The binder covered a largely helical surface of a bacterial DUF3788 domain-containing protein, laying its β-strands across the target's exposed hydrophobic side chains and the charged residues around them. All structures were computed, and each effect came from comparing predicted interfaces rather than from measurement.

Target sequence: MNWSEAFNANRQPSDDDIKAFIGQGKLLWSELFSYIDAAYQVKPKLAFSQCSAQPGWNVKYQKSGKSLCTLYPMEGFFIALVVVGAKEEETVEMALGTFTSYVQSLYRKTSFSCGGRWLMIEVREQPVLNDVKSLIAIRVRPKRLDVPQ

Starting binder: MKKLKLRITEAEFDDERFTVYRAEAEDDNGKFNPLNIVRRKDTGELYIIRVDPNGYIDMFKAKLKDDGTLELKDEDGTIYEFEVADEALRELR

This is the structural model for those sequences.
């Protein structure tokens, strides 16, 4: 049963429901939530999408009117949608060699449209999650977490 | 002023706008940590880019001095100098 069938518009999932569906990806999911809470001090909002490409409940994070990311639960992993706008483009391209080869390739094949590059990042492993954090940080400056860098 | 050892491990990326070198810099414990050096082809300017485990990206303009050291100043005004191995100098000059 896919995500939007398990939790239709009239059946909003709990945090535990999301983690149960994601399964082995839940530790990376939880880490991202903890990071955003600590670095940005914002709460997520759930929304149901009728979009055929990514139907069902997703998790949105925003700060000061800007999207930090949109998260889509998948079986075994999750997708993080992060936008690289015109203001972020040069910084991301200069830093591109710091990202995983997966994110580098995704960036290069994603065209600029509708105000940015809309990166649908499949988060299956820690290095990719680190790239998601970096991309969010380029778009919206985080609070430093008082940890040696 | 802090003086750190730096080595370039490989050229990572090269296109019409940028050349990116994967590098490593020694920390206070003698452990080498990854960073990138980026050359802007239109200006010849060098940047040092450091990514930490929490995803923060620091990007500092750097200057290759005539003596072969790579120098930057962080946001607190601390000056870092990187001793660059001779083979790496040929890549950066």
């Amino acid at each position: 049963m896919n995500w939007s069938e398990a939790f239709n518009a009239n059946r909003q999932p709990s945090d535990d429901d999301i983690k149960a569906f994601i399964g082995q990806g839940k530790l990376l999911w939880s880490e991202l939530f903890s990071y955003i809470d600590a670095a940005y001090q914002v709460k997520p909002k759930l929304a149901f999408s009728q979009c055929s490409a990514q139907p069902g409940w997703n998790v949105k994070y925003q700060k000061s009117g800007k999207s930090l990311c949109t998260l889509y639960p998948m079986e075994g992993f999750f997708i993080a949608l992060v936008v690289v706008g015109a203001k972020e483009e040069e910084t991301v391209e200069m830093a591109l060699g710091t990202f995983t080869s997966y994110v580098q390739s995704l960036y290069r094949k994603t065209s600029f449209s509708c105000g940015g590059r809309w990166l649908m990042i499949e988060v299956r492993e820690q290095p990719v999650l680190n790239d998601v954090k970096s991309l969010i940080a380029i778009r919206v400056r985080p609070k430093r977490l008082d940890v040696p860098q | 002023m802090k003086k750190l050892k730096l080595r370039i491990t490989e050229a990572e990326f090269d296109d019409e706008r940028f050349t990116v070198y994967r590098a490593e810099a020694e920390d206070d414990n003698g452990k080498f940590n990854p960073l990138n050096i980026v050359r802007r082809k239109d200006t010849g300017e060098l940047y040092i880019i450091r990514v930490d485990p929490n995803g923060y990206i620091d990007m500092f303009k750097a200057k290759l001095k005539d003596d072969g050291t790579l120098e930057l100043k962080d946001e607190d005004g601390t000056i870092y100098e990187f001793e660059v191995a001779d083979e790496a100098l040929r890549e950066l000059r």

At the start, the binder's Phe18, Tyr47, Ile49 and Met59 gathered around the target's Met94, while binder Arg17 and Arg40 formed salt bridges with Glu93 and Glu90 on the same helix. Binder Ile57 lay against the target's Phe99, Ser134 and Ile138. Each variant was built from the best design so far, the current lead, and compared with it. All mutations were in the binder.

## Variant 1: Phe13Leu/Tyr56Leu

Phe13, in the first strand, rested against the target's Arg108. Tyr56, in the fifth, lay along the target's Pro142, Arg144 and Leu145 and hydrogen-bonded to that loop's backbone. Predicted binding improved, and this variant became the current lead.

The binder shifted, leaving Leu13 without steady contact and placing Leu56 against the target's Tyr35 and Lys133. Binder Glu75 gained a salt bridge to Arg144, while binder Asn36 left Thr98. The smaller side chains may have allowed a better overall fit, although their contributions could not be separated.

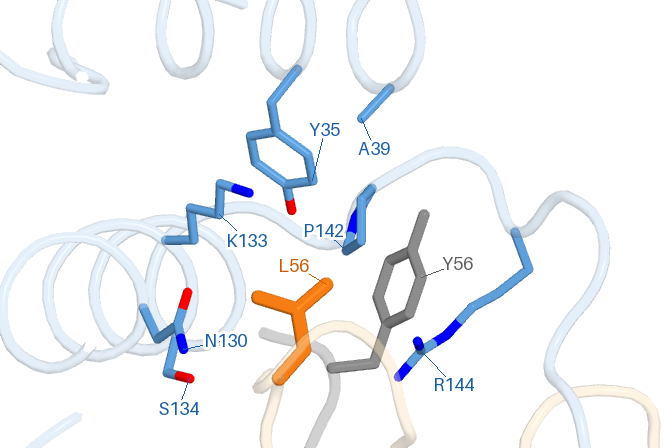
Tyr56Leu near the target's Tyr35, Lys133 and Pro142, with the old side chain gray, the new one orange and target residues blue. Throughout, dashed lines are the polar contacts of just the one model drawn; the discussion ignores those that don't recur across predictions.

## Variant 2: Phe18Tyr/Glu75Pro

Phe18, in the second strand, contacted the target's Glu93 and Met94, and loop residue Glu75 paired with the target's Arg141 and Arg144. The modelled interaction became weaker, and no reliable pose emerged. Proline could not maintain those salt bridges, and tyrosine added a hydroxyl at a hydrophobic contact; either might have been responsible.

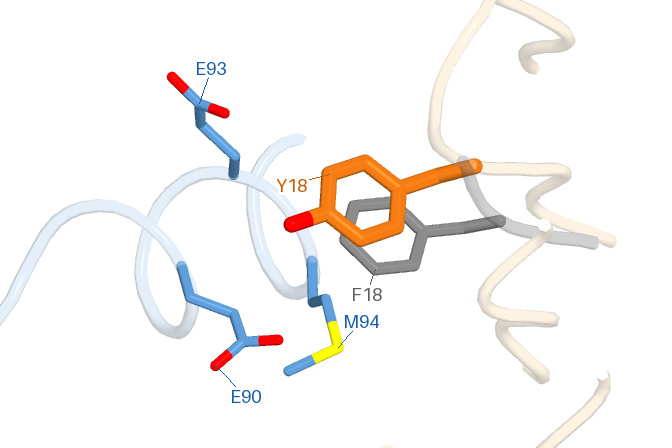
Phe18Tyr beside the target's Glu90, Glu93 and Met94.

## Variant 3: Phe18Pro/Ile49Leu

Both original residues touched the target's Met94, with Phe18 also reaching Glu93 and fourth-strand Ile49 reaching Ala95. Predicted binding was reduced.

Pro18 retained the same partners, but Leu49 kept only Ala95. Binder Asn36 regained Thr98, while binder Arg17 came close to the target's like-charged Arg108. Poorer coverage of Met94, charge repulsion and proline's disruption of strand hydrogen bonding were all plausible causes.

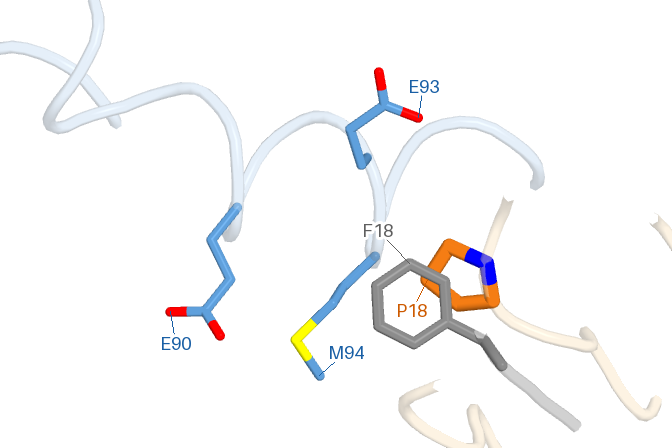
Phe18Pro with the target's Glu90, Glu93 and Met94.

## Variant 4: Arg17Lys/Asn33Tyr

Loop residue Arg17 formed a salt bridge with the target's Glu93, whereas Asn33, in the third strand, had no consistent partner. Predicted binding was essentially unchanged, and the current lead was retained. Lys17 preserved the salt bridge and Tyr33 found no steady contact, suggesting that either positive side chain could serve at position 17.

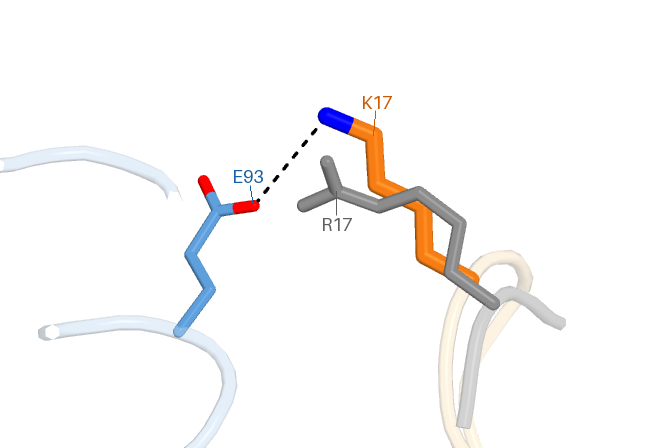
Arg17Lys next to the target's Glu93.

## Variant 5: Phe18Trp/Leu56Phe

Phe18 sat against the target's Glu93 and Met94, and Leu56 against its Tyr35 and Lys133. The modelled interaction became much weaker, with no dependable placement of the binder. Both mutations added bulk at existing contacts, so crowding was a possible, unconfirmed cause.

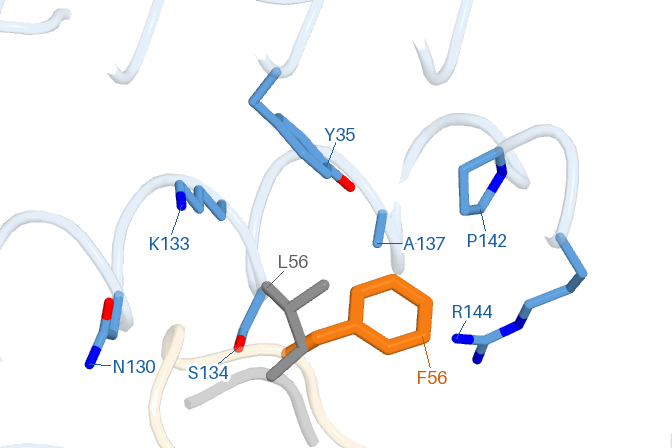
Leu56Phe near the target's Tyr35, Lys133 and Ser134, with the variant laid onto the earlier design's pose.

## Variant 6: Arg17His/Arg50Glu

Arg17 paired with the target's Glu93, while fourth-strand Arg50 only grazed its terminal Val147, Pro148 and Gln149. Predicted binding fell sharply, and the pose was uncertain. Histidine, mostly neutral at physiological pH, would be a poor salt-bridge partner for Glu93, but the charge reversal at position 50 might also have contributed.

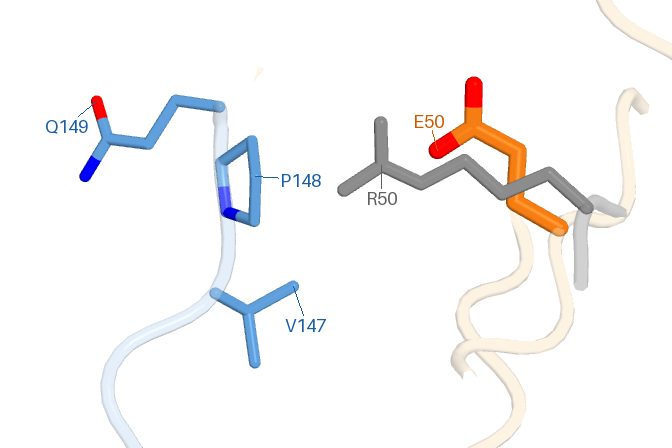
Arg50Glu beside the target's Val147, Pro148 and Gln149.

## Variant 7: Asn54Glu

Asn54, in the loop before the fifth strand, made marginal contact with the target's Asn130. This single mutation weakened the modelled interaction and left the binder without a convincing pose. So slight a contact did not explain the loss, although a longer, negative side chain may have suited the loop poorly.

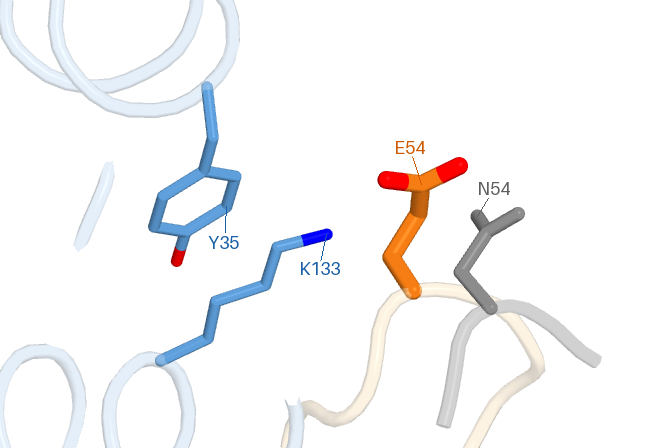
Asn54Glu near the target's Tyr35 and Lys133.

## Variant 8: Phe18Trp/Pro53Tyr

Phe18 contacted the target's Glu93 and Met94, while loop residue Pro53 had no stable contact. The result was reduced predicted binding and an unreliable pose. Tryptophan had now appeared in two weaker variants, consistent with limited room beside Met94, but it was never tested alone, and removing proline could have loosened the loop.

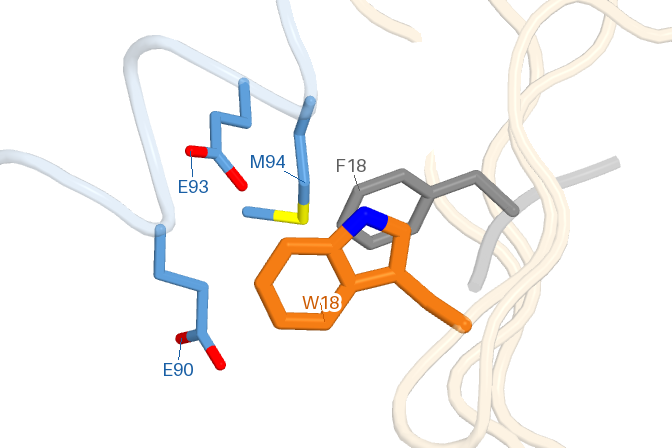
Phe18Trp alongside the target's Glu90, Glu93 and Met94.

## Variant 9: Lys2Leu/Leu56Lys

Lys2, in the first strand, made no lasting contact, and Leu56 leaned on the target's Tyr35 and Lys133. A large drop in predicted binding followed, and the complex could not be modelled with confidence. Lysine at position 56 would have put positive charge near the target's Lys133 and Arg141, a plausible penalty, though an effect of Lys2Leu was not excluded.

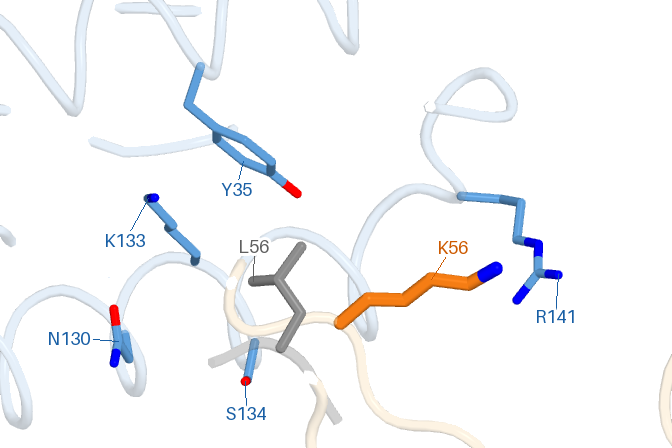
Leu56Lys among the target's Tyr35, Lys133 and Arg141.

## Variant 10: Gly55Arg

Gly55, at the start of the fifth strand, only brushed the target's Asn130 and Ser134. The modelled interaction grew stronger, and the mutation was carried forward.

In a shifted pose, Arg55 formed a salt bridge with the target's Asp131 and lay along Asn130, Lys133 and Ser134. It hydrogen-bonded to the backbone of Asn130 and to Ser134, which its own backbone also engaged. Binder Asn54 gained a backbone hydrogen bond to the target's Tyr35. Arginine's long chain and charged tip probably exploited a polar helix face that glycine had left largely unused.

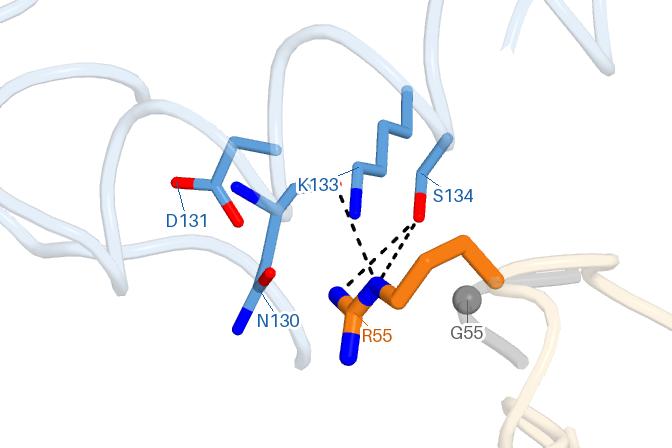
Gly55Arg against the target's Asn130, Asp131, Lys133 and Ser134, with the old binder laid onto the new pose.

## Variant 11: Val38Ala

Val38, in the third strand, touched the target's Met94 in the current lead. Predicted binding was greatly reduced, and no trustworthy pose was found. Removing valine's methyl groups probably left a gap beside the methionine, and may also have destabilized the strand.

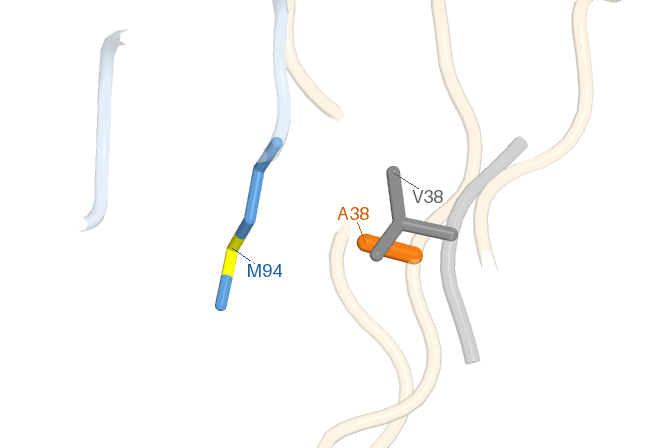
Val38Ala beside the target's Met94.

## Variant 12: Phe18Val/Val38Gly

Phe18 and Val38 both bordered the target's Met94. With both shortened, the modelled interaction was far weaker and the binder's position unresolved. This agreed with Val38Ala in suggesting that Met94 needed close hydrophobic cover, but did not establish a separate cost for Phe18Val.

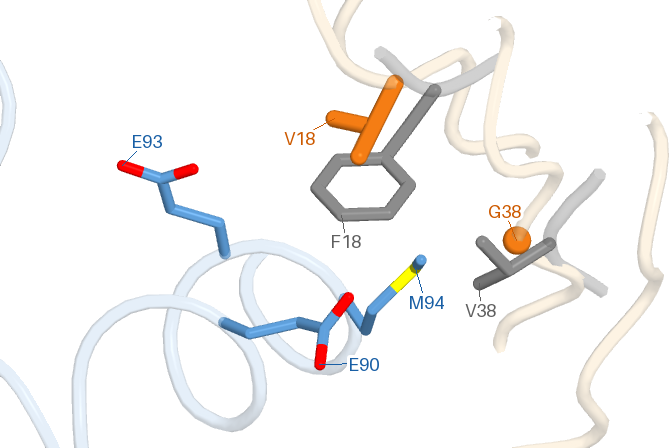
Phe18Val/Val38Gly around the target's Met94, with Glu90 and Glu93 nearby.

## Variant 13: Asp52Asn/Asp76Arg

Neither fourth-strand Asp52 nor loop residue Asp76 touched the target consistently. Predicted binding nevertheless improved, giving a new current lead.

The replacements also lacked steady contacts, while binder Ile57 lost the target's Ile138 and binder Asp58 lost a salt bridge to Arg141. The contacts therefore did not explain the gain, which may have reflected the binder's more positive charge or altered local conformation.

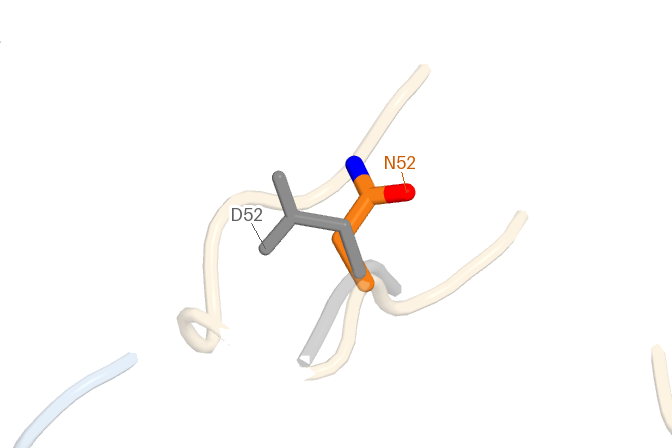
Asp52Asn, with no target residue close enough to be drawn.

## Variant 14: Val20Thr/Arg50Leu

In the current lead, second-strand Val20 and fourth-strand Arg50 had no regular target partners. The pair strengthened the modelled interaction and was kept.

Neither new residue made steady contact, but binder Met59 gained the target's Ala95. A small adjustment of the sheet may have improved hydrophobic packing, though neither mutation could be credited alone.

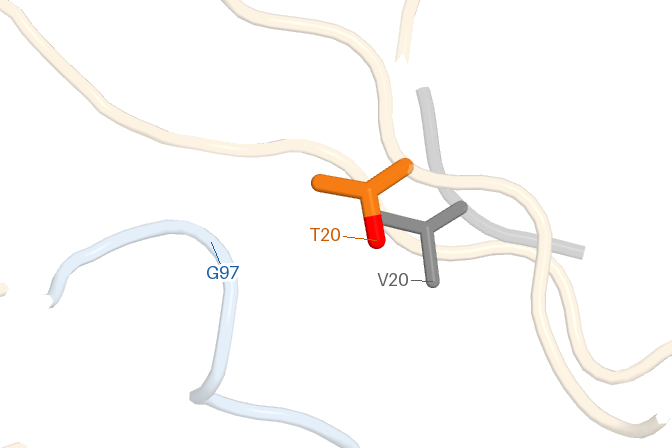
Val20Thr near the target's Gly97.

## Variant 15: Phe60Tyr/Val84Ala

Phe60, in the fifth strand, and Val84, in the eighth, had no persistent contact with the target. Predicted binding stayed about the same, so the mutations were not adopted.

Both positions remained out of steady contact. Binder Asn54 exchanged the target's Val147 for Leu145, binder Leu56 gained Arg141, and binder Pro53 lost Gln149. These peripheral changes apparently mattered little or offset each other.

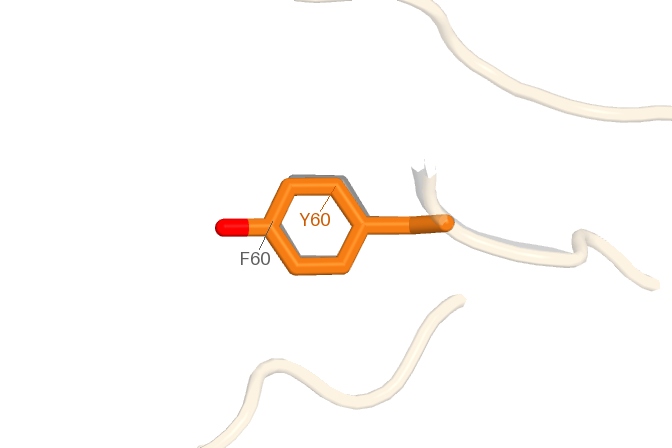
Phe60Tyr, with no target residue near enough to be shown.

## Variant 16: Val51Ile

Val51, in the fourth strand, rested on the target's Thr98. The modelled interaction weakened, and the current lead stood. Ile51 kept the same partner, so the contacts offered no clear explanation; the extra carbon may have overfilled a snug site.

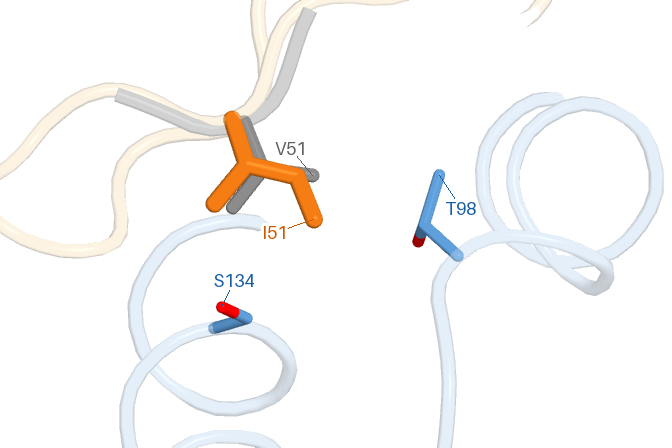
Val51Ile near the target's Thr98 and Ser134.

## Final design and target preferences

The best design was variant 14, carrying Phe13Leu/Val20Thr/Arg50Leu/Asp52Asn/Gly55Arg/Tyr56Leu/Asp76Arg. Its interface was confidently modelled, and its predicted binding was much stronger than that of the starting binder.

Final binder: MKKLKLRITEAELDDERFTTYRAEAEDDNGKFNPLNIVRRKDTGELYIILVNPNRLIDMFKAKLKDDGTLELKDERGTIYEFEVADEALRELR

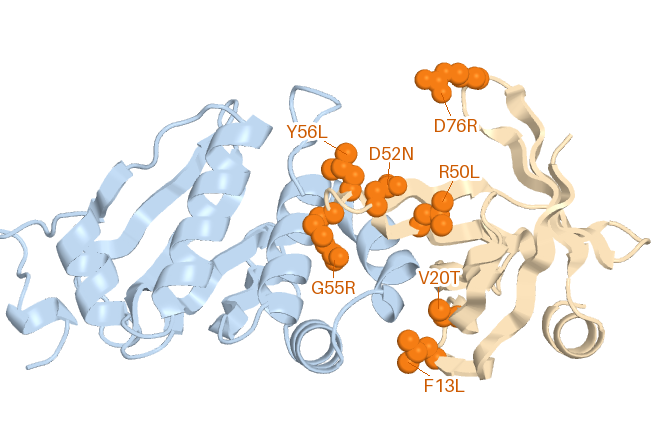
The final complex, with the target pale blue, the binder pale orange and side chains that differ from the start as orange spheres.

The predictions favored close hydrophobic cover of the target's Met94 and Ala95, supplied by binder Phe18, Val38, Tyr47, Ile49 and Met59, with Ile57 extending to Phe99. Size appeared to matter: valine was preferred to alanine at binder position 38, and to isoleucine at position 51, opposite the target's Thr98. Every variant replacing Phe18 had weaker predicted binding, although each carried a second mutation.

Around this core, the models favored positive side chains facing the target's acids: arginine or lysine at binder position 17 for Glu93, and Arg55 for Asp131 and its polar neighbors, the only gain traced to a single mutation. Binder Arg40 retained its salt bridge to Glu90 but was never varied. The predictions argued against shrinking Val38, enlarging Val51 or placing glutamate at position 54 and, less certainly, against histidine at 17, glutamate at 50, and phenylalanine or lysine in place of Leu56.